The starting design is a 63-residue minibinder that lies with two helices against a largely helical face of its target, a helix-turn-helix DNA binding domain protein.

Target sequence: MLRWQQQDDRIGADEMTTPTMEVAQMARGKQITLGGVRRTIPAIDVERYERMVEQIEALYSGPEHTHERAAAVEQVGLYLVDDVDAEAVGAAMREAREAYEATKAATRAYVLMAIEDDASEAGLASALGIDRLTVRKYRGKQDRR

Starting binder sequence: MLTEEEKEKKIRRIKARISFLKNFYKIQVPPEGMSDEVAGIFGSNILKAIKRNLEEIEEVRAQ

Predicted structure:
């Protein structure tokens, strides 16, 4: 007998109820935008998402916290769609800290050079947008405490 | 060898790191808290970190 087999065997094995149920659950979920892309919070997680968003909006209320609030709400969405884990968050935090520390080191070097040229601590604090105690710390002076 | 699904998940994780870096910059540069010069240096350092993450995405795509 040739290798011709009945293709009907393929058709009979294709009952796929699980994917249909998952699609229906995702269709009933909540649509959000993450990084410019529409994503669906699965229906099972929508209450958790909304509750956490309420907590975040209370923690970061007011216009002075606009960016903190937006970043925290985005993180809740990323968590629930499995776009982050502890390793990814930790790596991002390390990279952010490194960028900030490099910025502080450059600012400290500027302070050291300007002080050699007789700039005042108060003048530098104003010009750099940092407090006077930070300028003194960059010079290596001790806090009076 | 990475499957296409594995590549997509890795890329989504790297994009989440980029979003974190962008948000970190926005939070640390308030109107009254950092001079334009210091904000420029900080922005340059954040962009370097973002560029490394974009290069990592391309490396994943090439696998």
């Amino acid at each position: 007998m040739l290798r011709w087999q009945q293709q009907d065997d393929r058709i009979g094995a294709d009952e796929m109820t699980t994917p249909t149920m998952e699609v229906a659950q995702m269709a009933r979920g909540k649509q959000i935008t993450l990084g410019g892309v529409r994503r669906t919070i699965p229906a099972i997680d929508v209450e958790r998402y909304e509750r956490m968003v309420e907590q975040i909006e209370a923690l970061y209320s007011g216009p002075e916290h606009t960016h903190e609030r937006a970043a925290a709400v985005e993180q809740v969405g990323l968590y629930l769609v499995d776009d982050v884990d502890a390793e990814a968050v930790g790596a991002a935090m390390r990279e952010a800290r490194e960028a900030y520390e490099a910025t502080k080191a450059a600012t400290r070097a500027y302070v050291l050079m300007a002080i050699e040229d007789d700039a005042s601590e108060a003048g530098l604090a104003s010009a750099l947008g940092i407090d006077r105690l930070t300028v003194r710390k960059y010079r290596g002076k001790q806090d009076r405490r | 060898m990475l499957t296409e699904e594995e590549k997509e998940k890795k890329i989504r994780r790297i994009k989440a790191r980029i979003s974190f870096l962008k948000n970190f910059y926005k939070i640390q540069v308030p109107p009254e808290g950092m001079s334009d010069e210091v904000a420029g240096i900080f922005g340059s350092n954040i962009l370097k970190a973002i560029k490394r993450n974009l290069e990592e995405i391309e490396e994943v795509r090439a696998q």

Binder helix 1 runs from the target's acidic D82 and D85, across the alanine-rich surface around A92 and A96, to H67 and E68. Helix 2 rests on target A99 and T103, and the connecting loop meets target L128. All structures and outcomes here are computed, with no experimental confirmation. Each variant is made from and compared with the reference, the best design so far.

## Variant 1: K9Y

Q: Before I order K9Y, is it expected to hurt binding?

A: Yes, predicted binding suffers. K9, in helix 1, forms a salt bridge with target D82, whereas tyrosine only grazes that residue. Losing the charge pair probably explains the decline, and K9 stays.

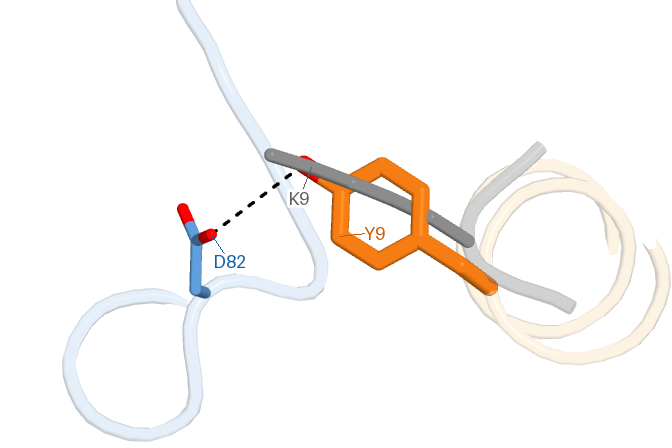
K9Y beside target D82, with the old side chain in gray, the new one in orange and the target's residues in blue. In every panel, a dashed line is a polar contact in that particular model; only those that persist from model to model count as bonds in the text.

## Variant 2: K9Q, S19R, L21Q

Q: Are K9Q, S19R and L21Q together positive, negative or null for affinity?

A: Strongly negative, the prediction says. In the reference, these helix 1 residues supply the salt bridge to target D82, a hydrogen bond to E74 and packing against E95 and A96, respectively. The variant cannot be placed reliably on the target, so its contacts are unknown and no single replacement takes the blame. All three are dropped.

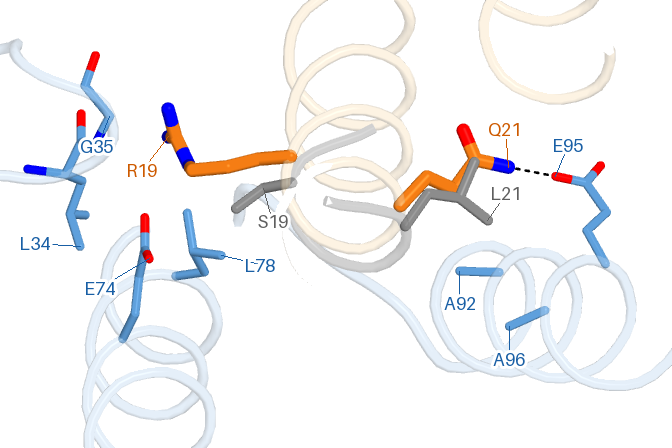
S19R and L21Q, with target residues including E74, L78, E95 and A96.

## Variant 3: I27Q

Q: Would I27Q count as an affinity-maturing change?

A: No, it sharply erodes predicted affinity. I27, late in helix 1, lies against target H67 and E68, and with glutamine no dependable binding arrangement emerges. Even polar residues offer ring faces and methylene groups for packing, which may be why isoleucine suits this spot. I27 stays.

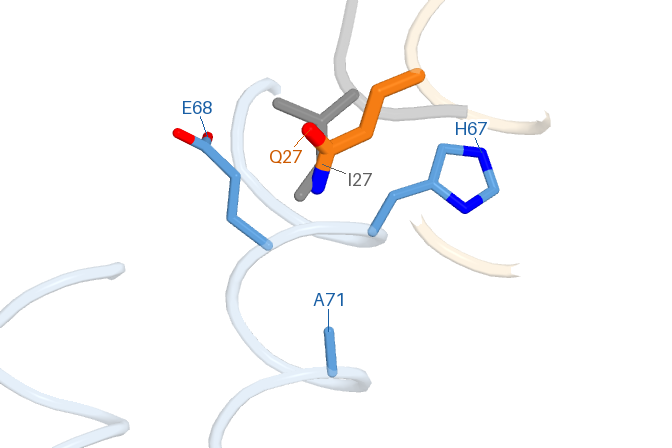
I27Q with target H67, E68 and A71.

## Variant 4: L21M

Q: My budget covers only variants that improve binding. Does L21M qualify?

A: It doesn't; modelled binding goes down. Binder L21 rests on target E95 and A96, while methionine keeps only E95. The flexible, unbranched chain seems to fill this space less well, so leucine remains.

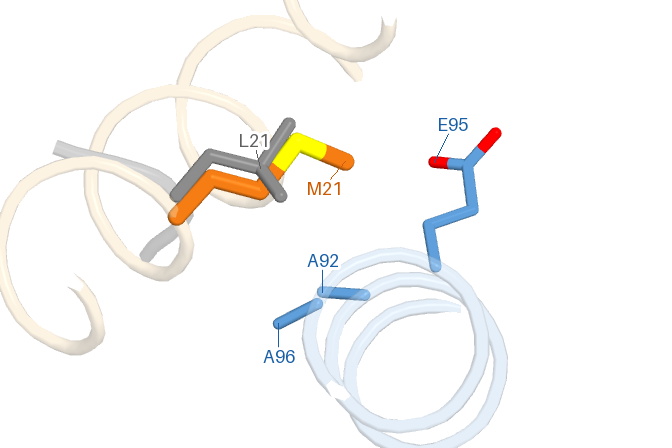
L21M with target A92, E95 and A96.

## Variant 5: L21G

Q: Does L21G strengthen or weaken the complex?

A: It weakens the predicted complex. Glycine has no side chain to reach target E95 or A96 and makes no lasting contact. It also favors helices less than leucine does, which may add to the cost. The reference is unchanged.

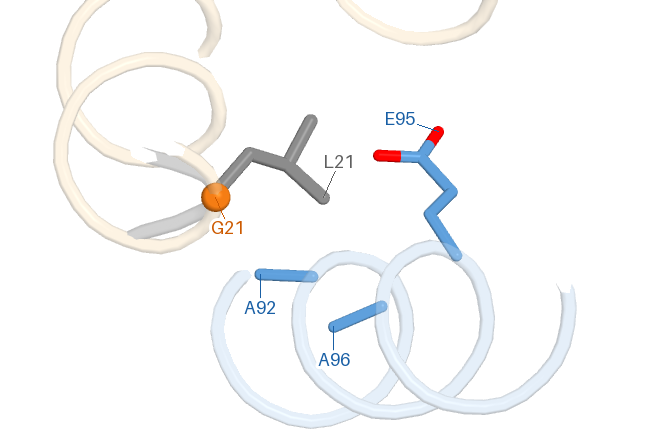
L21G with target A92, E95 and A96.

## Variant 6: M34L

Q: Before M34L goes on the order sheet, does it hurt binding?

A: Yes, binding is predicted to suffer. M34, in the binder's loop, only brushes target Y100, L128 and G129, and leucine holds no consistent contact. Farther away, binder R13 loses its hydrogen bond to the backbone of target D82 and its packing on V84. The loop may therefore influence how the whole binder sits. M34 is retained.

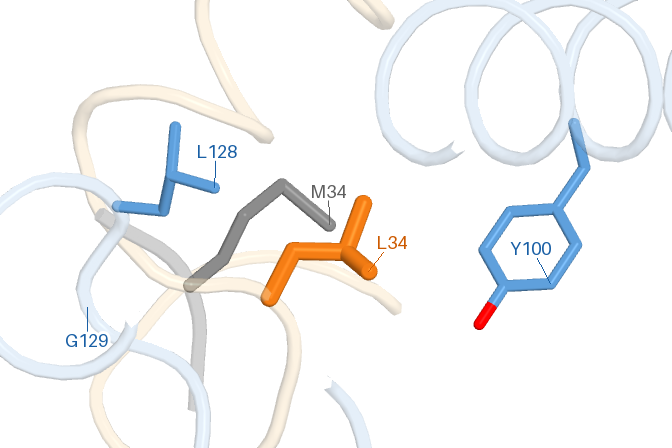
M34L with target Y100, L128 and G129.

## Variant 7: R13T, L21E, I41F

Q: How do R13T, L21E and I41F together rate for affinity: positive, negative or null?

A: Negative by a wide margin, as computed. Binder R13 normally forms salt bridges with target D82 and D85 and lies along D83 to D85. Binder L21 covers target E95 and A96, and I41 in helix 2 meets target T103. The variant has no trustworthy placement. Removing a positive charge from an acidic loop and putting glutamate beside target E95 are both plausible costs, but the replacements are not separated here. None is kept.

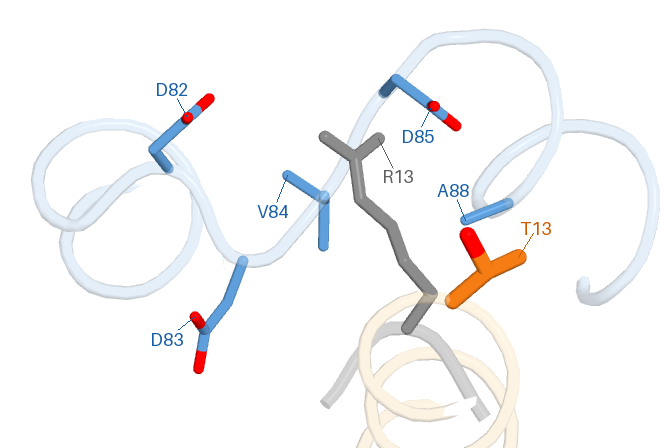
R13T with target D82, D83, V84, D85 and A88.

## Variant 8: F20L, K26E, S35V

Q: Would combining F20L, K26E and S35V mature affinity?

A: No, expected affinity falls steeply. In the reference, helix 1 sets F20 against target A92 and M93 and K26 against target H67, while loop residue S35 shares a backbone hydrogen bond with target L128. The variant's position on the target is too uncertain to show which contacts survive. Losing the aromatic ring could matter, as could a new negative charge near target E68, but neither is isolated. The set is discarded.

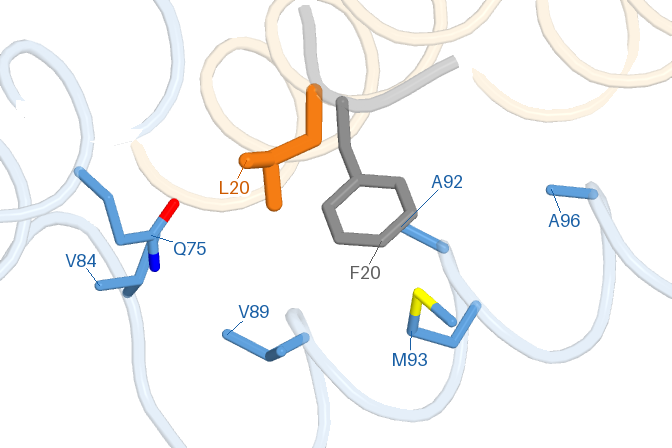
F20L with target residues including V84, A92, M93 and A96.

## Variant 9: I27T

Q: If I can pay only for improved binding, does I27T make the cut?

A: It doesn't; predicted binding drops sharply. Threonine is branched like isoleucine but smaller and polar, and it too leaves the binder without a reliable placement. Together with I27Q, this suggests that packing on target H67 and E68 needs a nonpolar side chain here. I27 stays.

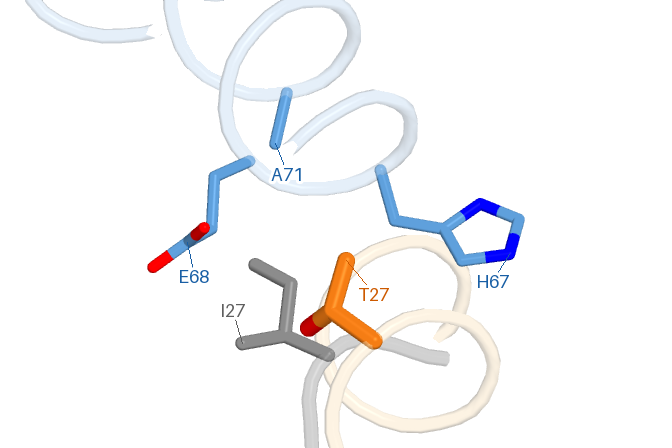
I27T, with the variant laid onto the earlier design's pose, beside target H67, E68 and A71.

## Variant 10: F42L

Q: Is the complex stronger or weaker with F42L?

A: Stronger, according to the prediction. At this helix 2 position, leucine touches the same target residues as phenylalanine: A99, Y100 and T103. The contacts alone do not explain the gain, though a smaller hydrophobic side chain may settle more easily against the target helix. F42L enters the reference.

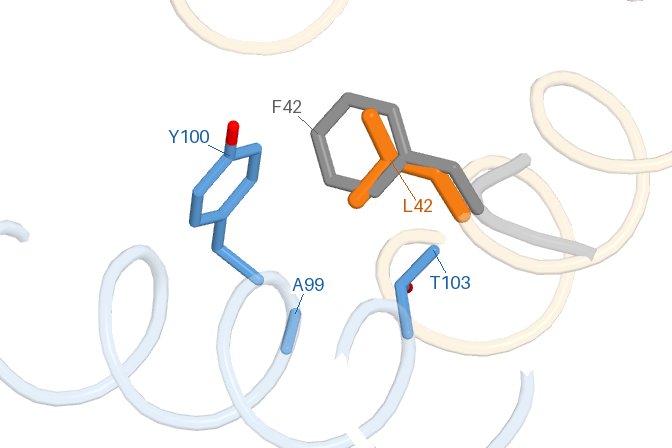
F42L with target A99, Y100 and T103.

## Variant 11: K26L

Q: Should I expect binding to suffer if I order K26L?

A: No, it is essentially neutral in the prediction. Lysine and leucine both lean on target H67, suggesting that this contact relies on the hydrocarbon part of the side chain more than on charge. The reference keeps K26.

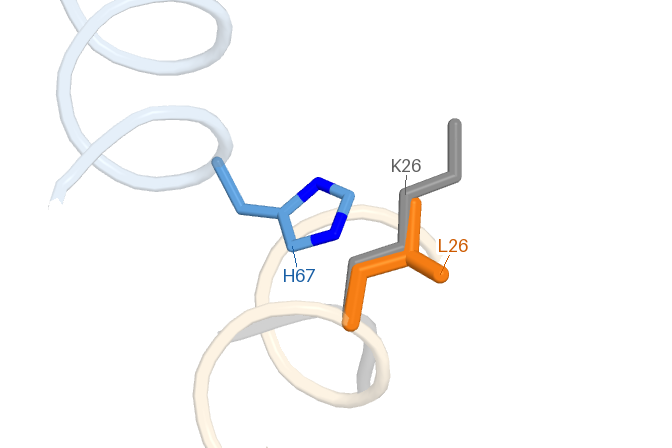
K26L with target H67.

## Variant 12: P31D

Q: Is P31D positive, negative or null for affinity?

A: Negative, as modelled on this reference. P31, near the end of helix 1, has no regular target contact, and aspartate brings a negative charge close to target E68. Binder E32 and M34 gain contacts with target Y100, while binder I41 loses target A106. Repulsion and a shifted fit may outweigh the gains, and the variant is set aside.

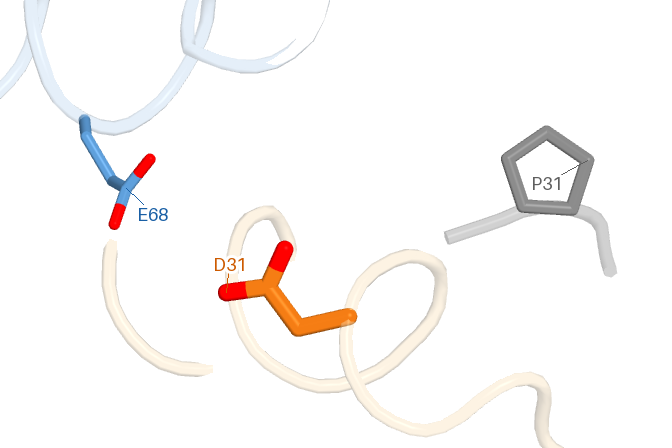
P31D near target E68, with the old binder laid onto the new pose.

## Variant 13: E37Q

Q: Is E37Q an affinity-maturing replacement?

A: Yes, it is predicted to mature affinity. E37, in helix 2, makes no persistent contact, whereas glutamine lightly touches target Y110 and L128. Such faint contacts explain little, but removing a charge beside these largely nonpolar residues may help. E37Q joins F42L in the reference.

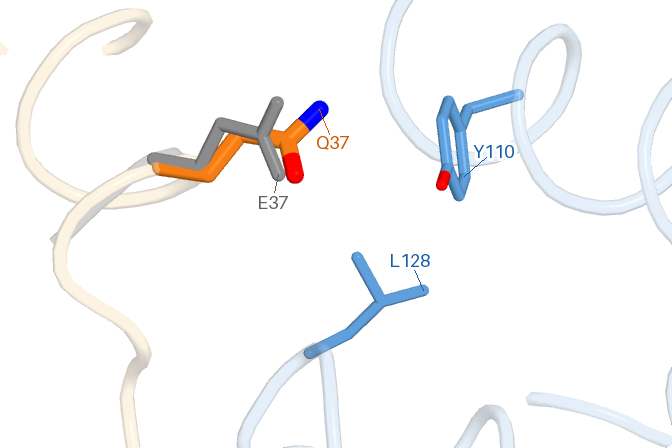
E37Q with target Y110 and L128.

## Variant 14: R17K, Y25F, P30Y

Q: With funds only for better binders, does the combination of R17K, Y25F and P30Y qualify?

A: It qualifies; computed binding goes up. All three sit in helix 1. K17 keeps arginine's salt bridge with target E95 and its packing on A92, but gives up A88 and A91. Binder position 25 has no sustained target contact before or after. Y30 reaches target H67, which proline did not, while binder S35 loses its backbone-to-backbone hydrogen bond with target L128. The new aromatic contact is a plausible contributor, but the credit belongs to the group, and all three are carried forward.

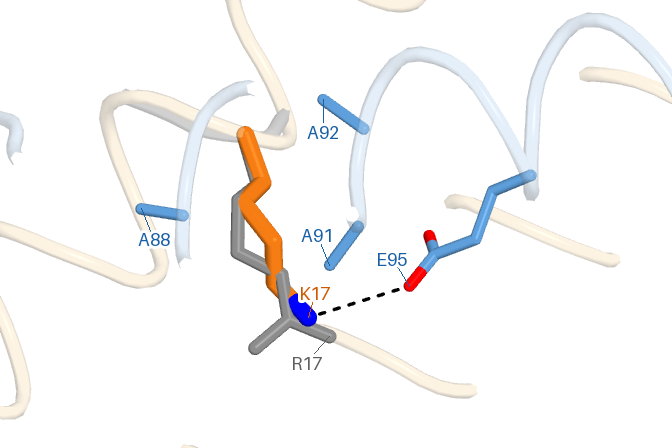
R17K with target A88, A91, A92 and E95.

## Variant 15: L21F

Q: Does L21F tighten or loosen the complex?

A: It loosens the modelled complex. Phenylalanine retains target E95 and A96 and adds A92, and binder N23 gains a hydrogen bond to target E74, so the contacts do not account for the decline. Since methionine and glycine also fare worse, leucine's particular size and shape seem to matter. L21 stays.

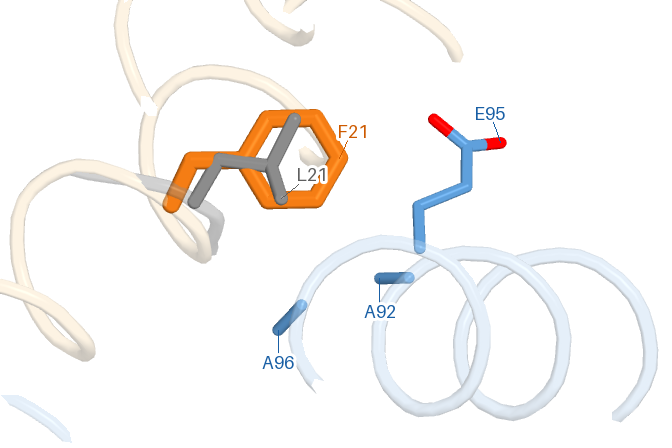
L21F with target A92, E95 and A96.

## Variant 16: F24M

Q: Before I add F24M to the order, does it harm binding?

A: Yes, predicted binding suffers badly. F24, in helix 1, spans target A96 and Y100, but methionine reaches only A96. The hydrogen bond from binder N23 to target E74 appears here too without rescuing the variant. Aromatic packing against target Y100 is probably important, and F24 is kept.

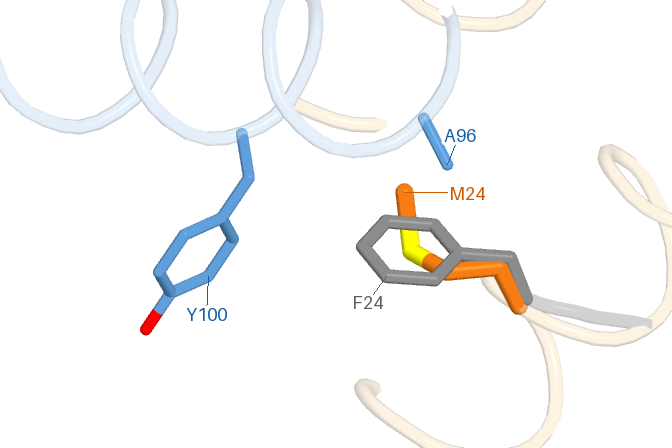
F24M with target A96 and Y100.

## Variant 17: Q37F

Q: Would you rate Q37F positive, negative or null for affinity?

A: Most likely null, by the prediction. In the current reference, Q37 rests against target Y110, and phenylalanine adds packing on L128 for no clear benefit. This fits the idea that shedding the negative charge matters more here than adding hydrophobic bulk. Q37 remains.

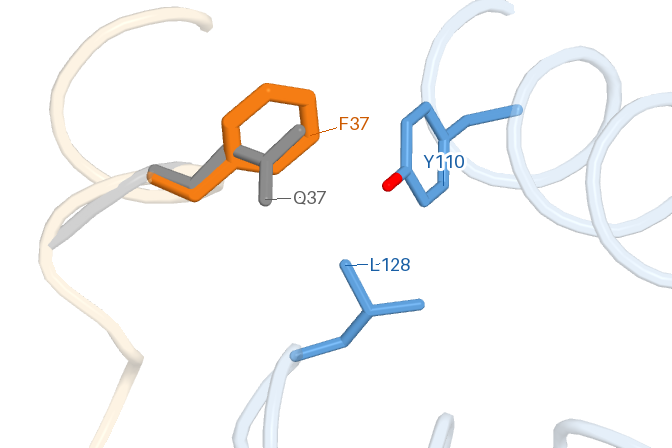
Q37F with target Y110 and L128.

## Variant 18: P31D

Q: Would P31D mature affinity in the current reference?

A: Yes, predicted affinity improves. Where proline only skims target E64, aspartate nestles against E64, H65 and H67. It forms hydrogen bonds to the backbone of target T66, H67 and E68 and to the H67 side chain. These residues begin a target helix, where free backbone NH groups suit a carboxylate. That apparently outweighs having binder D31 and E32 near the like-charged target E68, and the loss of packing between binder Q28 and target Y100.

The same replacement fares worse in variant 12. E37Q, R17K, Y25F and P30Y have arrived since, and the neighboring P30Y may help position the aspartate, though no variant isolates that effect. P31D is kept.

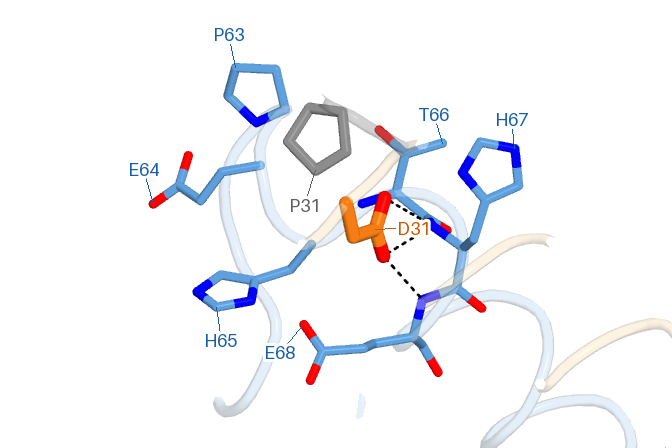
P31D with target P63, E64, H65, T66, H67 and E68.

## What the target wants from a binder

The best design overall is variant 18, which carries R17K, Y25F, P30Y, P31D, E37Q and F42L. Its predicted binding is far better than that of the start, and its interface is modelled with confidence.

Final binder sequence: MLTEEEKEKKIRRIKAKISFLKNFFKIQVYDEGMSDQVAGILGSNILKAIKRNLEEIEEVRAQ

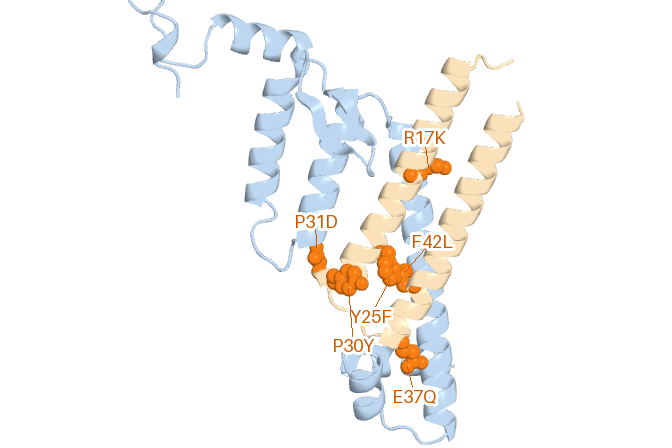
The whole final complex, with the target in pale blue, the binder in pale orange and the side chains that differ from the start as orange spheres.

The predictions favor a hydrophobic strip along binder helix 1: leucine at 21 against target E95 and A96, phenylalanine at 24 reaching Y100, and isoleucine at 27 against H67 and E68. Binder F20 extends the strip over target A92 and M93, though it is never changed alone. They also favor positive charges facing the target's acidic residues, with binder K9 and R13 at the D82 to D85 loop and K17 at E95. Of these three, only K9 is tested by itself.

Near the end of helix 1, the favored design sets Y30 on target H67 and lets D31 cap the start of that target helix, an advantage seen only with the other replacements in place. On helix 2, the predictions prefer leucine to phenylalanine at 42, and an uncharged residue to glutamate at 37. Binder position 26 accepts lysine or leucine.

The changes to avoid, as modelled, are polar residues at binder position 27, methionine in place of the ring at 24, smaller, bulkier or more flexible substitutes for L21, loss of the charge at 9, and leucine at loop position 34. Extra contacts alone do not ensure better predicted binding, as phenylalanine shows at both 21 and 37.